The nanobody covers a patch of helix, loop and strand on an S1 motif domain-containing protein from Entomoplasmatales, where hydrophobic side chains lie among charged, mostly acidic ones. Every effect described here rests on how a structure prediction model rates the interface, so structures and outcomes alike are computed, not measured.

Target: MINQIVKAKITDIAPFGAFCAVELDGKTYKGLIHISEIANEFIRDINEFIEPGQEVEVKILSIDEAKNQLKLSIKQVNND

Starting nanobody: QVQLVESGGGSVQAGGSLRLSCAASGQGFLIPAMGWFRQAPGKEREGVAALKTVTRQTYYADSVKGRFTVSLDNAKNTVYLQMNSLKPEDTALYYCAAAERKPKDPLDPSEYDYWGQGTQVTVSA

Structure prediction before any mutation:
């Protein structure tokens, strides 16, 4: 699952990142997209780019199976 | 200050293709949206295609859907407009623009803050 590209549904925006839900293998994970993983450029306000209810493509960076939590990246979806 | 430089305009016959480029520089922060606009003589400036920079969601005027493709190359800070199956009605001065705030209508020129000088596209019958 790490490095897989999946769809995430944004649930909440905070100053440090965006929270979302990811459905994988019939299981729902809570995801965090840290602000540093949205873009390399300075972001003045995350709400200018993504919003709750939106589906976005993300790359799975790490998995905490005990807590059903994912660390996710938008910027790495298209980076090689 | 954001600076936008368009290139790639020119003259082609109907059915031909052109690729416009818009190099962006001078921004100290991520721009939420970039777009292409056009103005023919005697007409109001109209939205052609736009892109949201993070999600890469694209928007097209009905008159260009299926023929034009907008894209972004982050490594070069460059937005492109690939124009295929060109028609004489596409003849216009084409502008690149950037929005400092998320636009409600990405094809509305009034929501854009920074503008390039424009590049002419002429399509002959």
């Amino acid at each position: 699952m790490i490095n897989q590209i999946v769809k995430a549904k944004i649930t909440d925006i905070a100053p440090f990142g965006a929270f979302c839900a990811v459905e994988l293998d019939g299981k729902t994970y809570k995801g965090l997209i840290h602000i540093s993983e949205i873009a390399n450029e300075f972001i003045r306000d995350i709400n200018e780019f993504i919003e709750p209810g939106q589906e976005v493509e993300v790359k799975i960076l790490s998995i905490d199976e005990a807590k059903n939590q994912l660390k996710l990246s938008i910027k790495q979806v298209n980076n090689d | 200050q954001v600076q936008l430089v368009e290139s790639g305009g020119g003259s082609v016959q109907a059915g031909g293709s052109l690729r416009l480029s818009c190099a962006a520089s001078g921004q100290g922060f991520l721009i939420p949206a970039m777009g292409w606009f056009r103005q023919a003589p005697g007409k109001e400036r109209e939205g052609v295609a736009a892109l949201k920079t993070v999600t890469r969601q694209t928007y097209y005027a009905d008159s260009v859907k299926g023929r034009f493709t907008v894209s972004l190359d982050n490594a070069k800070n460059t937005v492109y407009l690939q124009m295929n199956s060109l028609k004489p009605e596409d003849t216009a001065l084409y502008y690149c623009a950037a929005a400092e705030r998320k636009p409600k209508d990405p094809l509305d020129p009034s929501e854009y803050d920074y503008w390039g000088q424009g590049t002419q596209v002429t399509v002959s019958a």

Numbering runs sequentially along each chain and follows no antibody scheme. At the outset, CDR1 lies over the target's Glu41 to Arg44 and Phe49, CDR2 reaches Ile38, Phe49 and Ile74, and CDR3 meets Arg44, Asn47, Glu48 and Glu51. Each trial mutates the working design, the best nanobody so far.

## Trial 1: positions 29 and 100

F29D with E100W scores far below the starting design. Phe29 in CDR1 rests against the target's Phe42 and Arg44, and Glu100 in CDR3 forms a salt bridge with that same arginine. The variant has no reliable placement, perhaps because it gives up both ways of holding Arg44.

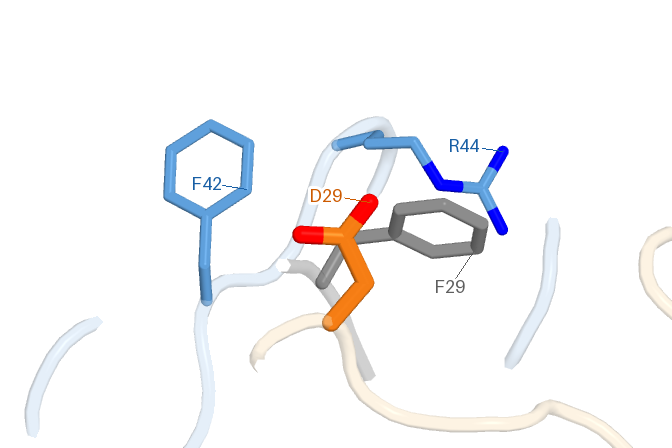
F29D beside the target's Phe42 and Arg44, with the old side chain gray, the new one orange and target residues blue. Each close-up shows one of several predicted models, with close polar atoms joined by dashes; the text counts only contacts that most of the models share.

## Trial 2: positions 30 and 101

L30F and R101H together also fall far below. Leu30 in CDR1 nestles among the target's Glu41, Ile43 and Phe49 and makes a main-chain hydrogen bond with Phe42, while Arg101 in CDR3 lies along Glu48. A rigid ring may fit poorly at 30, but the model finds no convincing complex to inspect.

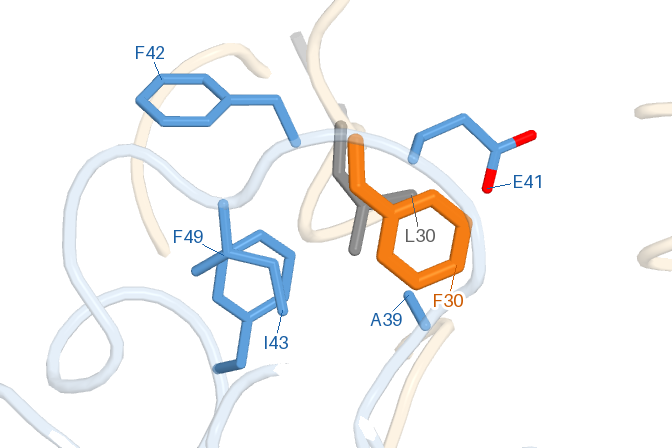
L30F with the target's Ala39, Glu41, Phe42, Ile43 and Phe49.

## Trial 3: positions 30 and 55

Pairing L30Q with T55Y scores far below the working design. Glutamine brings a polar amide to leucine's partly hydrophobic site, and tyrosine adds bulk in CDR2, where Thr55 only grazes the target's Phe49, Ile50, Gln54 and Val56. The docking becomes uncertain, and either change could be responsible.

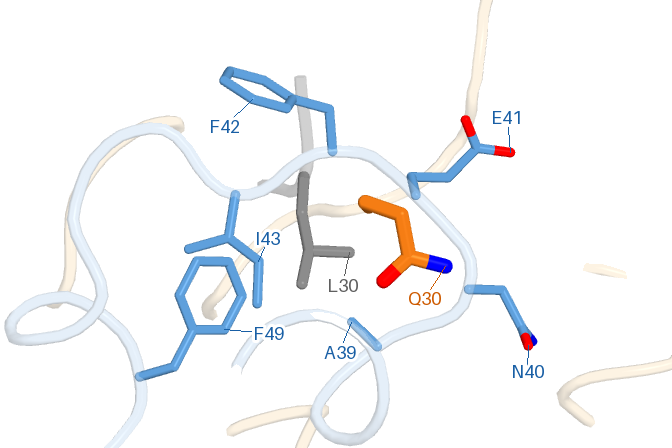
L30Q with the target's Ala39 through Ile43 and Phe49.

## Trial 4: positions 31 and 101

With I31S and R101S, the design scores below the working one. Residue 31 in CDR1 only skims the target's Phe49 either way, but Ser101 nearly loses touch with Glu48. The binder's Leu30 also loses its main-chain bond, and Phe29 and Pro32 each shed a contact. New CDR2 contacts, including a salt bridge from Lys52 to the target's Glu51, apparently fail to compensate.

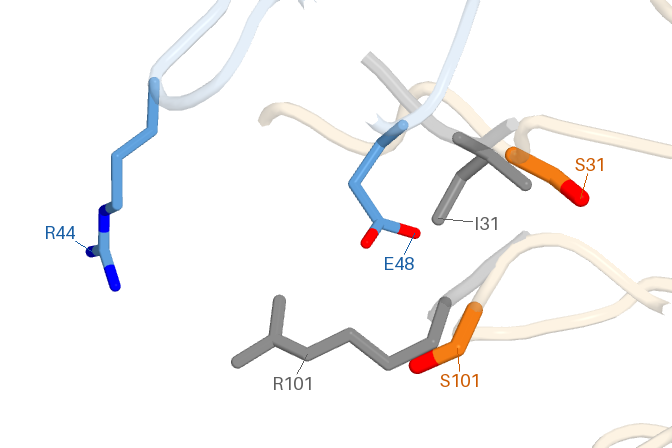
R101S and I31S, shown with the target's Arg44 and Glu48.

## Trial 5: positions 31 and 101

I31V plus R101Y lands below the working design too. Valine touches the target's Phe49 as lightly as isoleucine does, and tyrosine keeps the contact with Glu48. Elsewhere, Leu30 slips off the target's Ile43 and Glu100 packs less against Arg44. Arginine's charge beside Glu48 may be worth more than its repulsion from Arg44 costs.

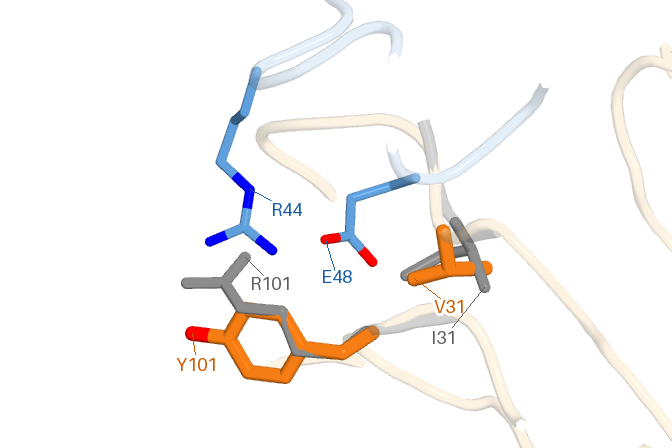
R101Y and I31V near the target's Arg44 and Glu48.

## Trial 6: positions 29 and 32

The combination of F29E and P32L scores far below. Glutamate could in principle pair with the target's Arg44, but it removes the ring lying on Phe42. Leucine displaces a proline that sits against the target's Glu48 and Phe49 and probably stiffens CDR1. No dependable binding mode emerges.

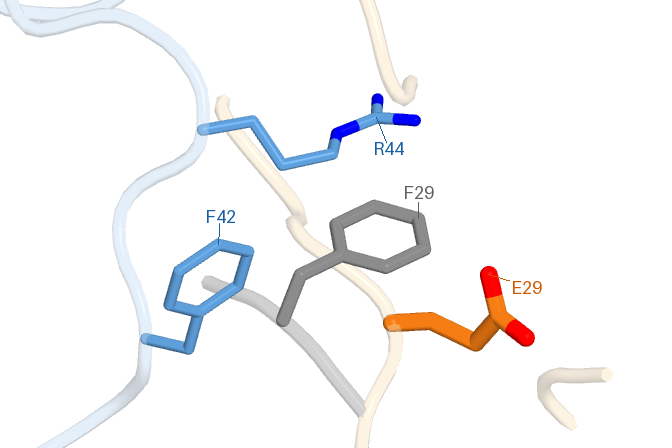
F29E laid onto the earlier design's pose, with the target's Phe42 and Arg44.

## Trial 7: positions 30 and 55

L30A with T55I scores above the working design and replaces it. Ala30 gives up the target's Ile43 but keeps Glu41, Phe49 and the main-chain bond to Phe42. Ile55 now presses against the target's Gln54 and Val56, which threonine only brushes. That added packing may explain the gain, though neither mutation is tested alone. Meanwhile, Glu100 loses its backbone hydrogen bond and packing with the target's Arg44.

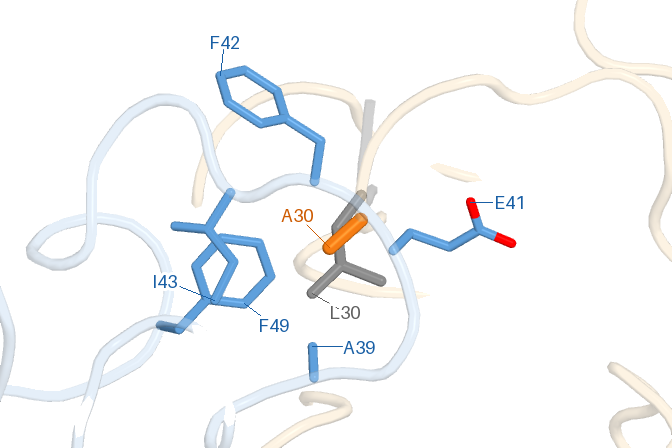
L30A among the target's Ala39, Glu41, Phe42, Ile43 and Phe49.

## Trial 8: positions 32 and 53

P32F and T53F drop the design far below the new working one. Two large rings replace the compact Pro32, which sits on the target's Glu48 and Phe49, and Thr53 in CDR2, which hardly reaches Phe49. Crowding there is plausible, although the complex is too uncertain to show it.

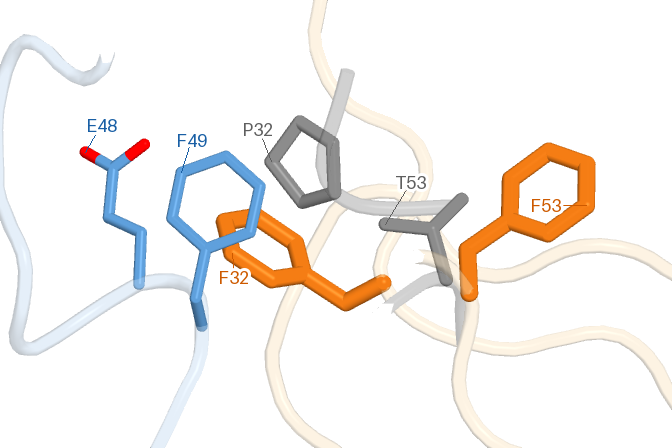
P32F and T53F with the target's Glu48 and Phe49.

## Trial 9: positions 28 and 32

G28D with P32F likewise scores far below, with no trustworthy placement. Gly28 in CDR1 lies at the fringe of the target's Glu41 and Phe42, so aspartate brings negative charge near an acid. Phenylalanine again removes the proline's fit against the target's Glu48 and Phe49.

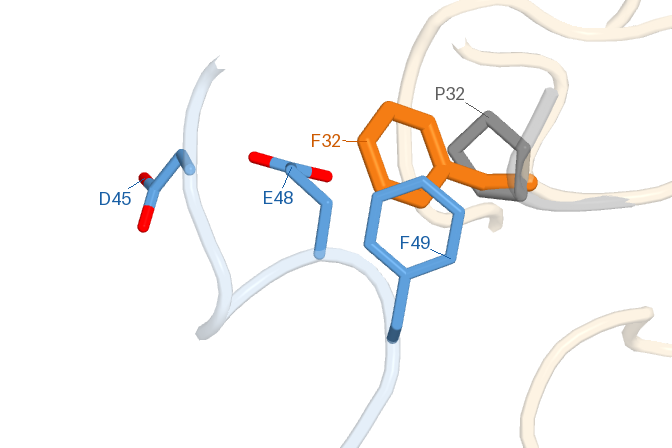
P32F laid onto the earlier design's pose, with the target's Asp45, Glu48 and Phe49.

## Trial 10: positions 28 and 32

Introducing G28I and P32I gives another result far below the working design, and again no settled complex. Both put branched side chains into CDR1. Leucine, phenylalanine and isoleucine have now all fared badly in place of Pro32, always with a second mutation, which suggests that hydrophobicity cannot substitute for proline's shape.

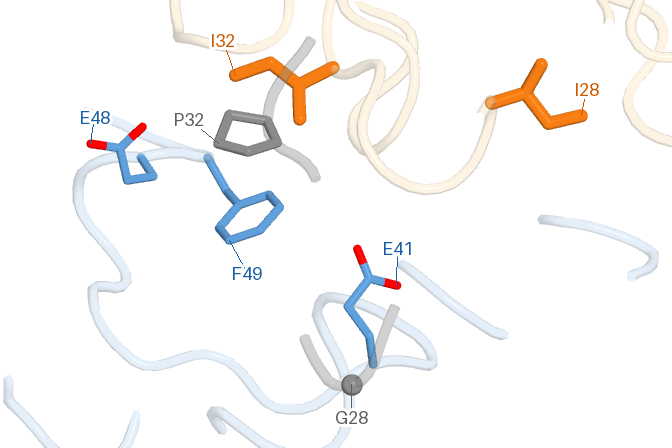
P32I and G28I beside the target's Glu41, Glu48 and Phe49.

## Trial 11: positions 28 and 30

G28F with A30K scores above the working design, and both are carried forward. Phe28 makes only glancing contact with the target's Phe42. Lys30 keeps the main-chain bond, lays its chain along the target's Ala39, Glu41 and Phe49, and forms a salt bridge with Glu41, making it the likelier contributor.

The binder's Arg56 also gains a salt bridge to the target's Asp80, and Glu100 recovers its backbone bond to Arg44. In exchange, Phe29 eases off the target's Phe42 and Ile55 off Gln54.

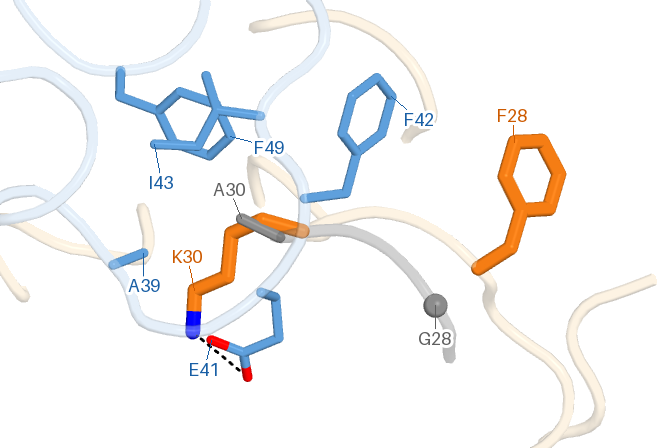
A30K and G28F with the target's Ala39, Glu41, Phe42, Ile43 and Phe49.

## Trial 12: positions 29 and 30

F29D and K30M together score below the working design. Asp29 trades packing on the target's Arg44 for a salt bridge, while Met30 keeps lysine's packing but cannot pair with Glu41. The Arg56 bridge, the Glu100 backbone bond and Pro32's contact with the target's Glu48 also go. One new charge pair apparently cannot repay these losses.

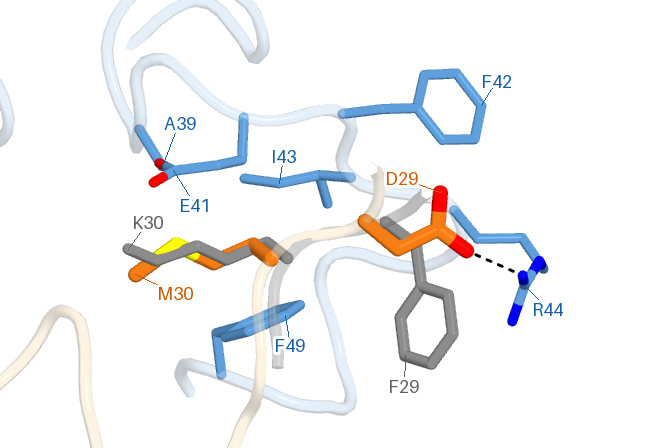
K30M and F29D with the target's Ala39, Glu41 through Arg44, and Phe49.

## Trial 13: positions 30 and 101

K30R with R101Q scores far below. Arg30 reproduces all of lysine's contacts, salt bridge included, and Phe29 regains the target's Phe42. Gln101, however, scarcely reaches the target's Glu48, and Pro32 leaves it too. This points toward position 101, though the contacts do not account for so large a fall.

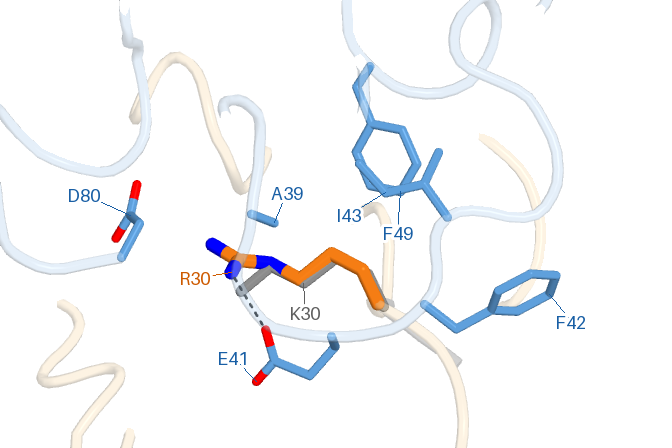
K30R with the target's Ala39, Glu41, Phe42, Ile43, Phe49 and Asp80.

## Trial 14: positions 30 and 101

Combining K30Y with R101Q also ends far below the working design. Tyrosine cannot form lysine's salt bridge with the target's Glu41, and glutamine removes the charge beside Glu48. Unlike the previous variant, which shares Gln101, this one has no credible docking, suggesting that position 30 accepts arginine more readily than tyrosine.

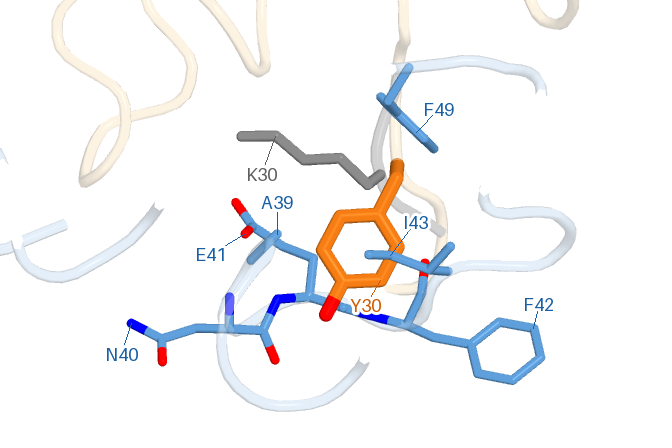
K30Y laid onto the earlier design's pose, with the target's Ala39 through Ile43 and Phe49.

## Trial 15: positions 29 and 102

F29Y plus K102E scores far below, and the model cannot place the nanobody with confidence. Tyrosine adds only a hydroxyl to the ring against the target's Arg44. Lys102 in CDR3, though, hydrogen-bonds with the target's Asn47 and Glu48 and forms a salt bridge with Glu51. Reversing its charge among those acids is the more probable cause.

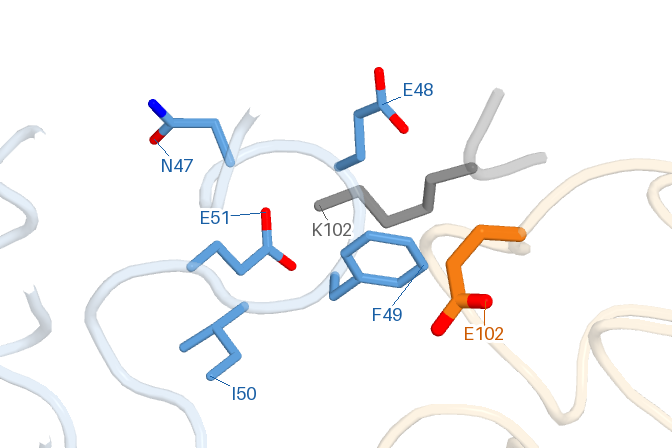
K102E with the target's Asn47 through Glu51.

## Trial 16: positions 55 and 100

I55T with E100D scores above the working design and is kept. Ile55 by now touches the target only lightly, as does the restored threonine. Asp100 preserves the salt bridge and backbone bond to the target's Arg44 with a shorter side chain. Phe29 settles back onto the target's Phe42 and framework Asn74 gains a hydrogen bond to Glu41, while Pro32 leaves Glu48. The gain may come from this reseating, since the mutated positions keep the same contacts.

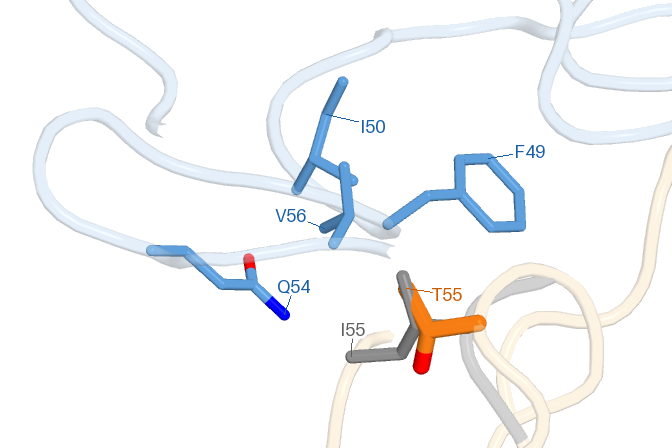
I55T with the target's Phe49, Ile50, Gln54 and Val56.

## What the target wants

The design from trial 16 is the best overall. It carries G28F, L30K and E100D, scores far above the start, and has a confidently predicted interface.

Final nanobody: QVQLVESGGGSVQAGGSLRLSCAASGQFFKIPAMGWFRQAPGKEREGVAALKTVTRQTYYADSVKGRFTVSLDNAKNTVYLQMNSLKPEDTALYYCAAADRKPKDPLDPSEYDYWGQGTQVTVSA

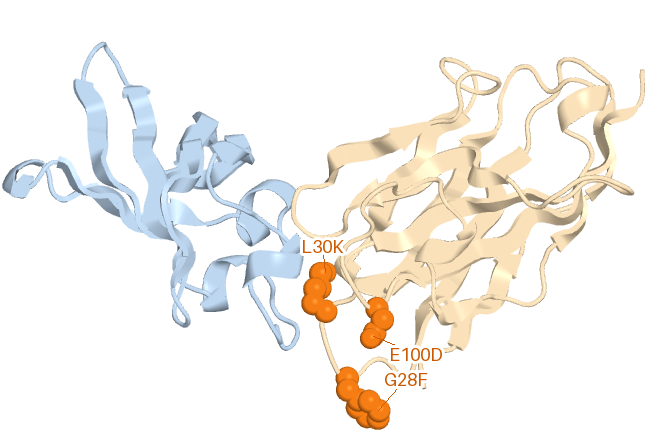
The final complex, with the target pale blue, the binder pale orange and side chains that differ from the start as orange spheres.

The predictions favor a small hydrophobic core ringed by matched charges. Binder position 29 suits a phenylalanine over the target's Phe42 and Arg44, and position 32 a proline against Phe49. Val54, never mutated, covers the target's Ile38, Phe49 and Ile74. Position 30 does best with lysine, which packs along Phe49 and pairs with Glu41 while its main chain bonds to Phe42.

Around this core, the models favor an acid at binder position 100 for the target's Arg44, arginine at 101 along Glu48, and lysine at 102 for Glu51. The binder's Arg56 and Asn74 add polar contacts with the target's Asp80 and Glu41, respectively.

Changes to avoid are acids at 29 or 102, aromatic rings at 30, larger hydrophobic residues at 32 and the loss of Arg101. Because every trial pairs two mutations, these preferences are inferred, and the best supported are those that recur, namely keeping Phe29, Pro32 and Arg101.